Interface mutations in an antibody Fv directed at a CHCH domain-containing protein

The target was a CHCH domain-containing protein from Heterotrichida: MSWNFFDSWKSKRSSEKPIKCNEKEMADQESKCKKIYSVWQECVDNCGFNDPVCREKHLDKYYKCVTIQNRMKTYLLDQDLHK

The starting Fv, numbered sequentially along each chain, was: VH: EVQLQESGPSLVKPSQTLSLTCSVTGDSVTSNWWSWIRKFPGNKLEYMGYIGKSGSTNYHPSLKSRISITRDTSKNQYYLQLNSVTTEDTATYYCASLFNGVWGAGTTVTVSS VL: DIVLTQSPATLSVTPGDSVSLSCRASQSVYGFLHWYQQKSHESPRLLIKYASMSSSGIPSRFSGSGSGTDFTLSINSVETEDFGMYFCQQMYLMLLTFGGGTKLEIK

Every structure and binding outcome described here was predicted by computation, and none was measured.

The first trial introduced heavy-chain Tyr50Ser + light-chain Leu93Ser into the starting design, which served as the template, and predicted affinity decreased. Heavy-chain Tyr50 (CDR-H2) had only grazed target Val44 and Phe49, while light-chain Leu93 (CDR-L3) had packed against target Arg55. The variant could not be placed reliably on the target, perhaps because two small serines offered too little packing surface.

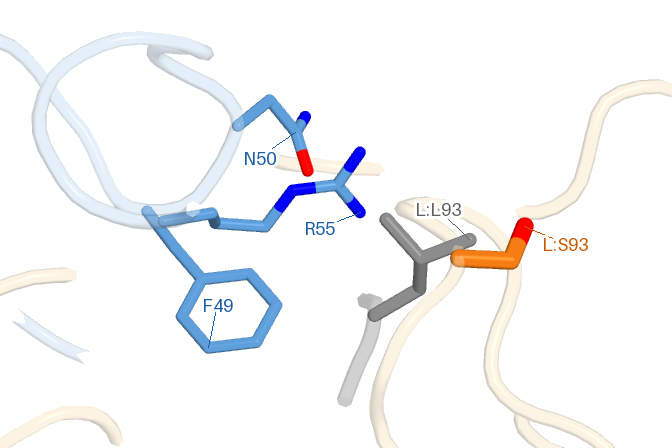
Light-chain Leu93Ser near target Phe49, Asn50 and Arg55, with the old side chain in gray, the new one in orange and target residues in blue. In every panel, a dashed line is a polar contact in that particular model; the text counts only contacts that most of the models share.

Heavy-chain Ser54Thr + Phe99Leu lowered predicted affinity. Heavy-chain Ser54 (CDR-H2) had hydrogen-bonded to target Asp45 through both backbone and side chain. Heavy-chain Phe99 (CDR-H3) had rested against target Tyr37, Trp40, Gln41 and Val44, with a backbone hydrogen bond to Tyr37. Both mutations kept the polarity but changed the shape of a closely engaged residue, and no dependable pose emerged.

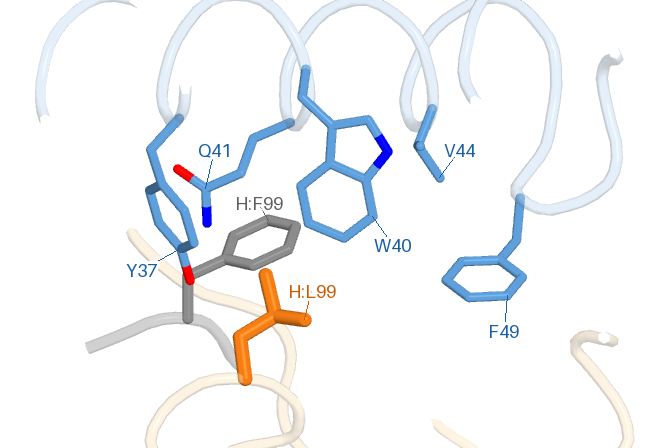
Heavy-chain Phe99Leu beside target Tyr37, Trp40, Gln41, Val44 and Phe49.

With heavy-chain Gly52Arg + light-chain Met94Phe, predicted affinity fell. Heavy-chain Gly52 (CDR-H2) had lain just within reach of target Asp45, and light-chain Met94 (CDR-L3) had contacted target Phe49 while its backbone bonded to Asn50. Arginine can pair with aspartate and aromatic rings can stack, but the variant's position was too uncertain to support either interaction.

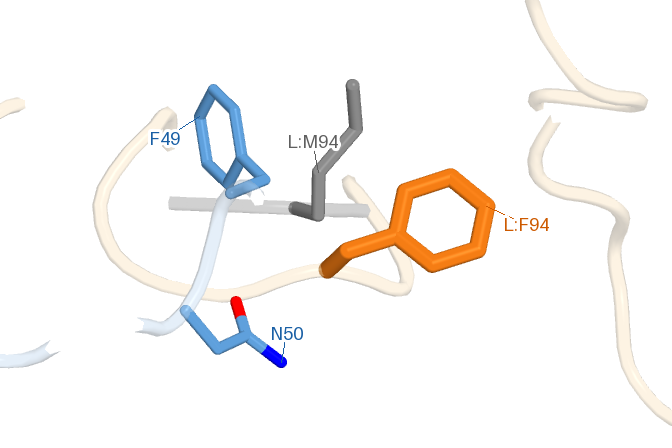
Light-chain Met94Phe with target Phe49 and Asn50.

Light-chain Gly31Lys + Tyr92Phe decreased predicted affinity. In the template, light-chain Gly31 (CDR-L1) had brushed target Tyr63, and light-chain Tyr92 (CDR-L3) had lain against target Arg55. One mutation added a long, charged side chain and the other removed a hydroxyl. Without a credible pose, the contacts did not explain the result.

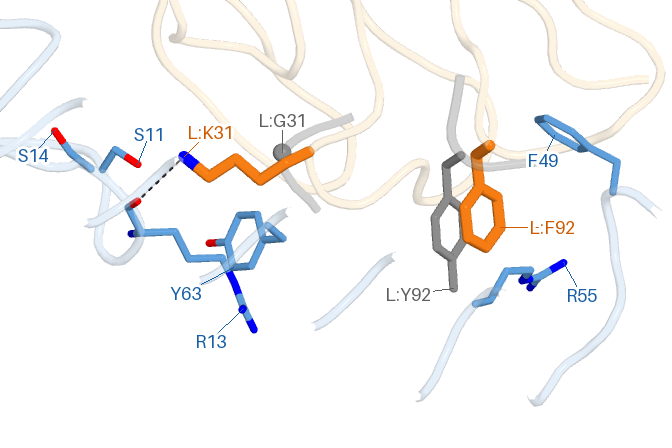
Light-chain Gly31Lys + Tyr92Phe among target Ser11, Arg13, Ser14, Phe49, Arg55 and Tyr63.

The pair heavy-chain Tyr50Asp + Phe99Gly reduced predicted affinity and left the binding mode unresolved. Aspartate brought a charge to a position near the nonpolar target residues Val44 and Phe49, and glycine removed the ring that had covered target Tyr37 and Trp40. Either could plausibly have disrupted hydrophobic packing.

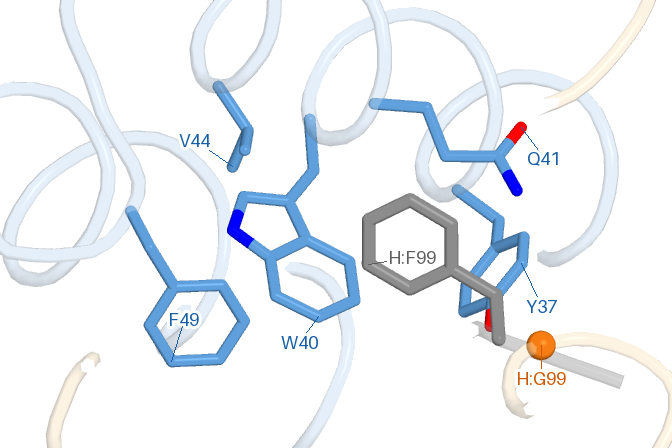
Heavy-chain Phe99Gly, overlaid on the template's pose, with target Tyr37, Trp40, Gln41, Val44 and Phe49.

When light-chain Ser52Thr + Leu96Tyr was tried, predicted affinity dropped. Light-chain Ser52 (CDR-L2) had hydrogen-bonded to target Asn70, and light-chain Leu96 (CDR-L3) had sat against target Phe49. Both replacements were larger, so crowding was possible, although the modelled complex was too uncertain to show it.

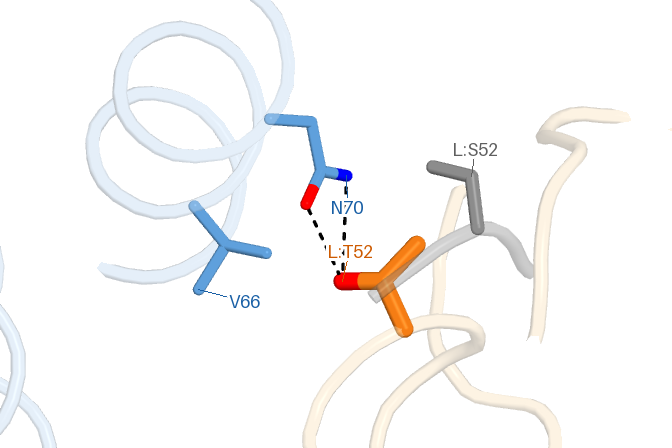
Light-chain Ser52Thr next to target Val66 and Asn70.

Heavy-chain Phe99Tyr + light-chain Gly31Val gave a decrease in predicted affinity. The first added a hydroxyl to the ring lying against target Tyr37 and Trp40, and the second put a branched side chain near target Tyr63. No reliable pose was obtained. Both replacements of light-chain Gly31 had now accompanied decreases, hinting at limited room, but neither was tested alone.

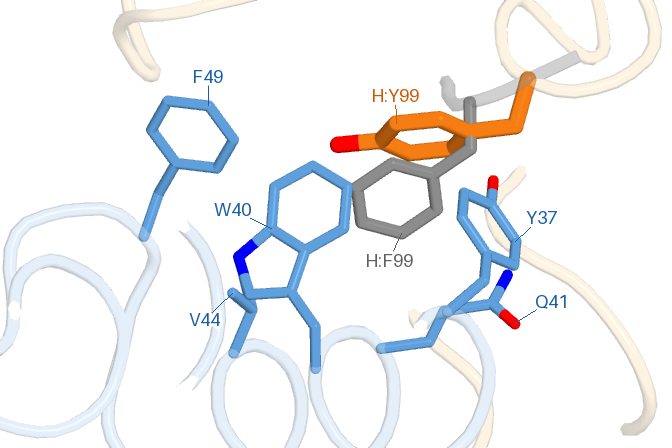
Heavy-chain Phe99Tyr with target Tyr37, Trp40, Gln41, Val44 and Phe49.

For light-chain Ser52Leu + Met91Leu, predicted affinity declined, and the starting design remained the template. Leucine lacked the hydroxyl with which light-chain Ser52 had bonded to target Asn70. In CDR-L3, a branched side chain replaced the flexible methionine that had met target Phe49. The new contacts could not be assigned with confidence.

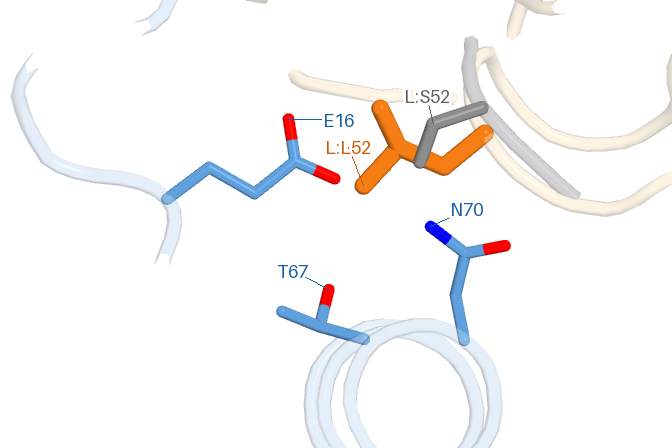
Light-chain Ser52Leu, superimposed on the template's pose, near target Glu16, Thr67 and Asn70.

Light-chain Tyr50Phe increased predicted affinity, and the variant became the template. This CDR-L2 tyrosine had packed against target Tyr37 and Tyr62, and phenylalanine retained the contact with Tyr62. Because only a hydroxyl was removed, the result suggested that this aromatic part of the target suited a wholly nonpolar ring, which costs less to withdraw from water.

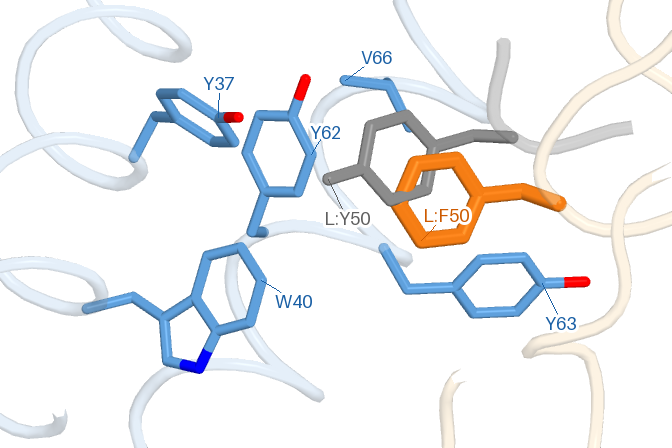
Light-chain Tyr50Phe amid target Tyr37, Trp40, Tyr62, Tyr63 and Val66.

On this template, light-chain Phe32Leu + Tyr92Gln lowered predicted affinity. Light-chain Phe32 (CDR-L1) had packed against target Leu59 and Tyr63, whereas leucine met target Phe6 in a shifted pose. The glutamine only skimmed target Asn50 and Arg55, and light-chain Leu93 lost its packing with Arg55. Heavy-chain Ser54 also lost its hydrogen bonds to target Asp45. New contacts, including a hydrogen bond from heavy-chain Tyr50 to that aspartate, apparently did not compensate.

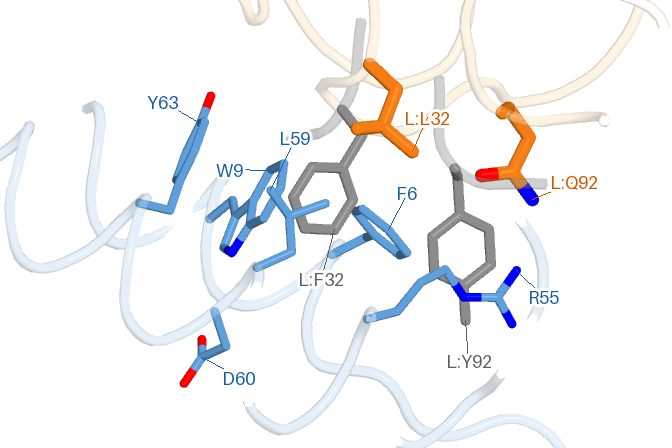
Light-chain Phe32Leu + Tyr92Gln with target Phe6, Trp9, Arg55, Leu59, Asp60 and Tyr63.

Heavy-chain Gly52Val + light-chain Met94Ser decreased predicted affinity and yielded no well-defined complex. Valine may have crowded the loop beside target Asp45, while serine was probably too short to replace methionine against target Phe49. The trial did not separate these possibilities.

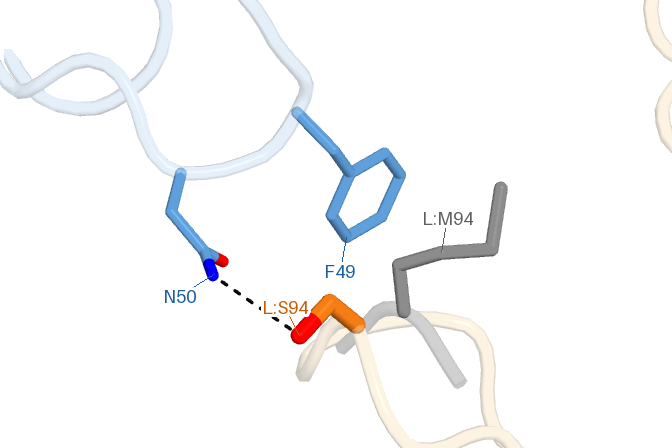
Light-chain Met94Ser beside target Phe49 and Asn50.

With light-chain Phe50Tyr + Met94Ile, predicted affinity fell sharply. The first mutation restored the hydroxyl near target Tyr62, undoing the earlier gain. The second introduced branching next to the backbone that had bonded to target Asn50, and may have added to the loss. No trustworthy pose was available to check this.

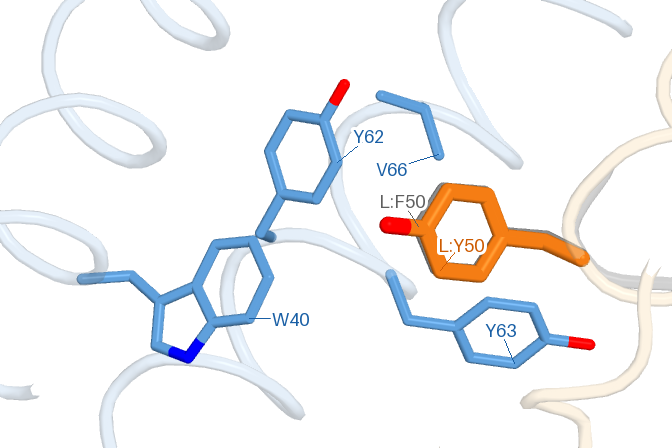
Light-chain Phe50Tyr, overlaid on the template's pose, with target Trp40, Tyr62, Tyr63 and Val66.

Heavy-chain Tyr50Thr + light-chain Leu96Gln reduced predicted affinity. Both original residues had bordered target Phe49, the tyrosine loosely and the leucine closely. The variant's placement was uncertain, but losing a ring and exchanging leucine for a polar amide probably left that phenylalanine in less hydrophobic surroundings.

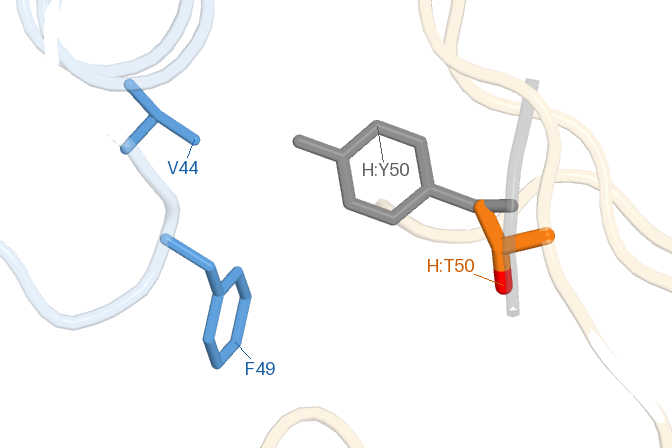
Heavy-chain Tyr50Thr near target Val44 and Phe49.

Combining heavy-chain Ser54Ile + light-chain Tyr92Lys produced a large decrease in predicted affinity. Isoleucine could not reproduce the serine's side-chain hydrogen bond to target Asp45, and lysine placed a positive charge where tyrosine had lain against target Arg55. A lost bond and charge repulsion were plausible causes, though no settled pose confirmed them.

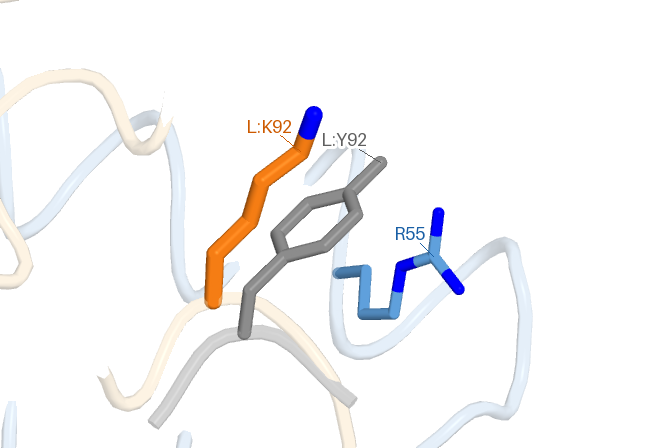
Light-chain Tyr92Lys next to target Arg55.

Heavy-chain Lys53Arg + light-chain Met91Phe raised predicted affinity, and both mutations were carried forward. Heavy-chain Lys53 (CDR-H2), salt-bridged to target Glu42 at the start, had only marginal contact with target Asp45 in the template. In a shifted pose, arginine hydrogen-bonded to the backbone and side chain of target Ser38, bonded to and packed against Gln41, and reached Asp45 through its own backbone. Light-chain Phe91 touched target Phe49 more lightly than methionine had.

Elsewhere, heavy-chain Asn32 (CDR-H1) gained hydrogen bonds to target Tyr37 and Gln41, and heavy-chain Trp33 moved its packing from target Asp45 to Trp40. Heavy-chain Ser54 lost its side-chain bond to Asp45. The several hydrogen-bond donors of arginine offered a likely explanation for the increase, but neither mutation was isolated.

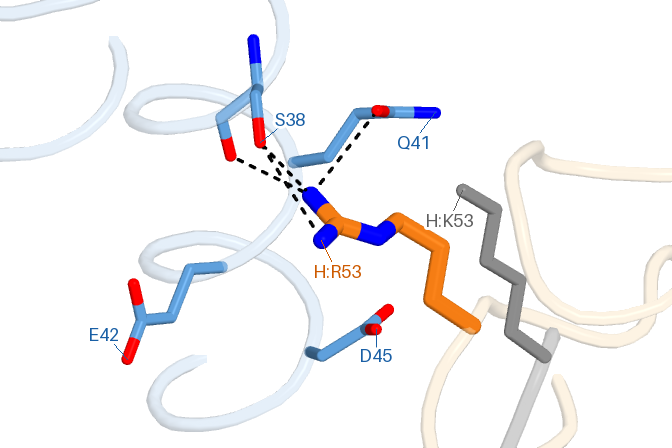
Heavy-chain Lys53Arg alongside target Ser38, Gln41, Glu42 and Asp45.

After heavy-chain Gly52Asp + Phe99Tyr, predicted affinity decreased steeply. Heavy-chain Phe99 had by then rested against target Trp40 and Phe49, whereas tyrosine contacted Tyr37, Trp40 and Tyr62. The new aspartate lay close to target Asp45, suggesting repulsion between like charges. Heavy-chain Arg53 gained a salt bridge to Asp45 but lost its bond to the target Ser38 backbone, and heavy-chain Asn32 lost its bonds to target Tyr37 and Gln41.

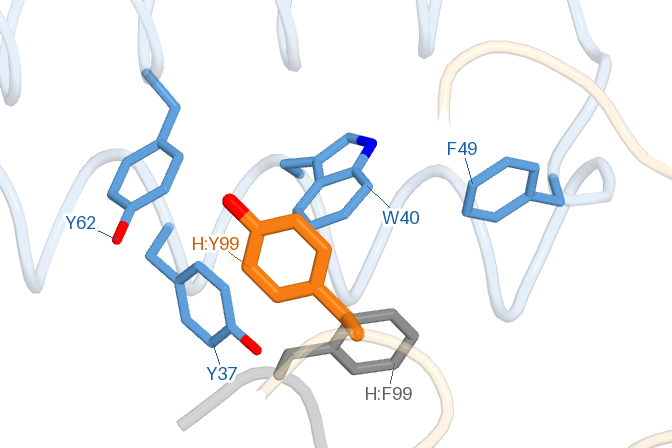
Heavy-chain Phe99Tyr among target Tyr37, Trp40, Phe49 and Tyr62.

Light-chain Tyr30Leu + Phe32Leu, both in CDR-L1, lowered predicted affinity. Light-chain Tyr30 had packed against target Phe6, but its replacement found no stable partner. Light-chain Leu32 kept target Leu59 and lost Tyr63, suggesting that leucine could not match the reach of an aromatic ring. Heavy-chain Asn32 and Arg53 showed the same gains and losses as in the preceding trial.

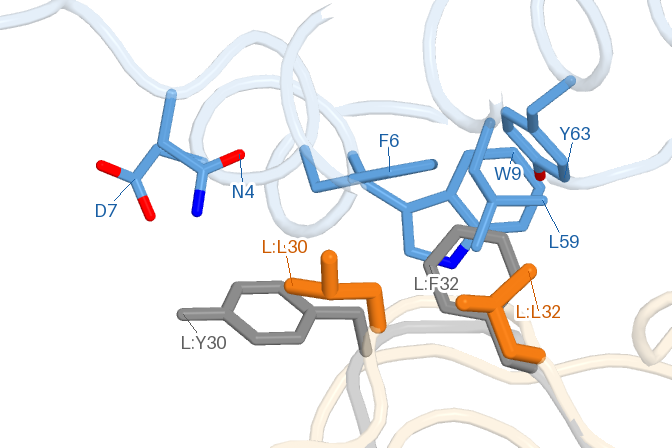
Light-chain Tyr30Leu + Phe32Leu with target Asn4, Phe6, Asp7, Trp9, Leu59 and Tyr63.

With heavy-chain Phe99Asp + light-chain Tyr30Arg, predicted affinity increased, and both mutations were retained. Light-chain Arg30 formed a salt bridge with target Asp60 in place of the packing against Phe6. Heavy-chain Asp99 lay against target Tyr37 instead of Trp40 and Phe49, while heavy-chain Trp33 took up contact with Phe49. Heavy-chain Arg53 gained a salt bridge to target Glu42, and the backbone of light-chain Tyr92 bonded to target Arg55. The new charge pairs may have outweighed the hydrogen bonds lost at target Tyr37 and the Ser38 backbone, although each mutation's share remained unknown.

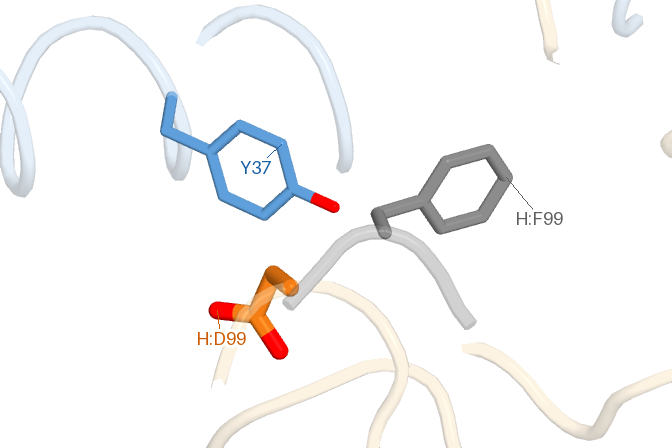
Heavy-chain Phe99Asp beside target Tyr37, with the earlier binder superimposed on the variant's pose.

The best design thus carried heavy-chain Lys53Arg + Phe99Asp and light-chain Tyr30Arg + Tyr50Phe + Met91Phe. Its predicted affinity was far higher than that of the starting Fv, and its interface was modelled with moderate confidence.

Its sequence was: VH: EVQLQESGPSLVKPSQTLSLTCSVTGDSVTSNWWSWIRKFPGNKLEYMGYIGRSGSTNYHPSLKSRISITRDTSKNQYYLQLNSVTTEDTATYYCASLDNGVWGAGTTVTVSS VL: DIVLTQSPATLSVTPGDSVSLSCRASQSVRGFLHWYQQKSHESPRLLIKFASMSSSGIPSRFSGSGSGTDFTLSINSVETEDFGMYFCQQFYLMLLTFGGGTKLEIK

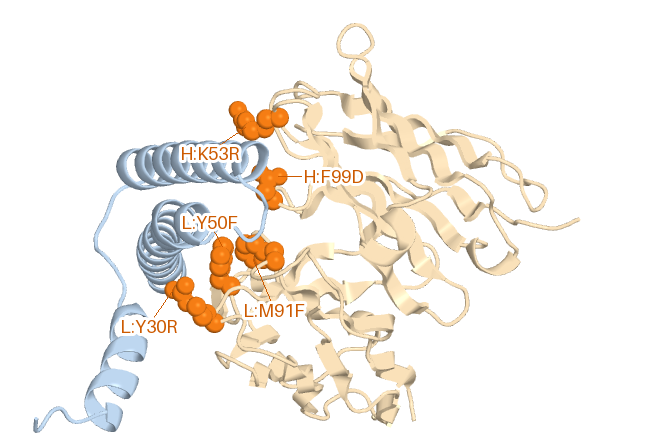
The whole final complex, with the target in pale blue, the binder in pale orange and side chains that differ from the start as orange spheres.

Overall, the predictions favored nonpolar packing on the target's aromatic surfaces, combined with arginines facing its acidic residues. In the heavy chain, this meant a large ring at Trp33 against target Trp40, Gln41, Val44 and Phe49, and a long, positive hydrogen-bond donor at Arg53 for target Ser38, Gln41 and Glu42. In the light chain, it meant Arg30 opposite target Asp60, phenylalanines at positions 32 and 50 over target Leu59, Tyr62, Tyr63 and Val66, and a flexible Met53 along target Val66, Thr67 and Asn70. Light-chain Tyr92, Met94 and Leu96 engaged target Arg55, Asn50 and Phe49, respectively. Heavy-chain position 99 did not need a ring in the final setting.

The predictions disfavored a hydroxyl on the ring at light-chain position 50. With less certainty, because the mutations came in pairs, they also argued against like charges beside target Asp45 or Arg55, larger residues at heavy-chain Gly52 and Ser54 or light-chain Gly31 and Ser52, leucine at light-chain position 32, and small or polar replacements for heavy-chain Tyr50 or light-chain Met94 and Leu96.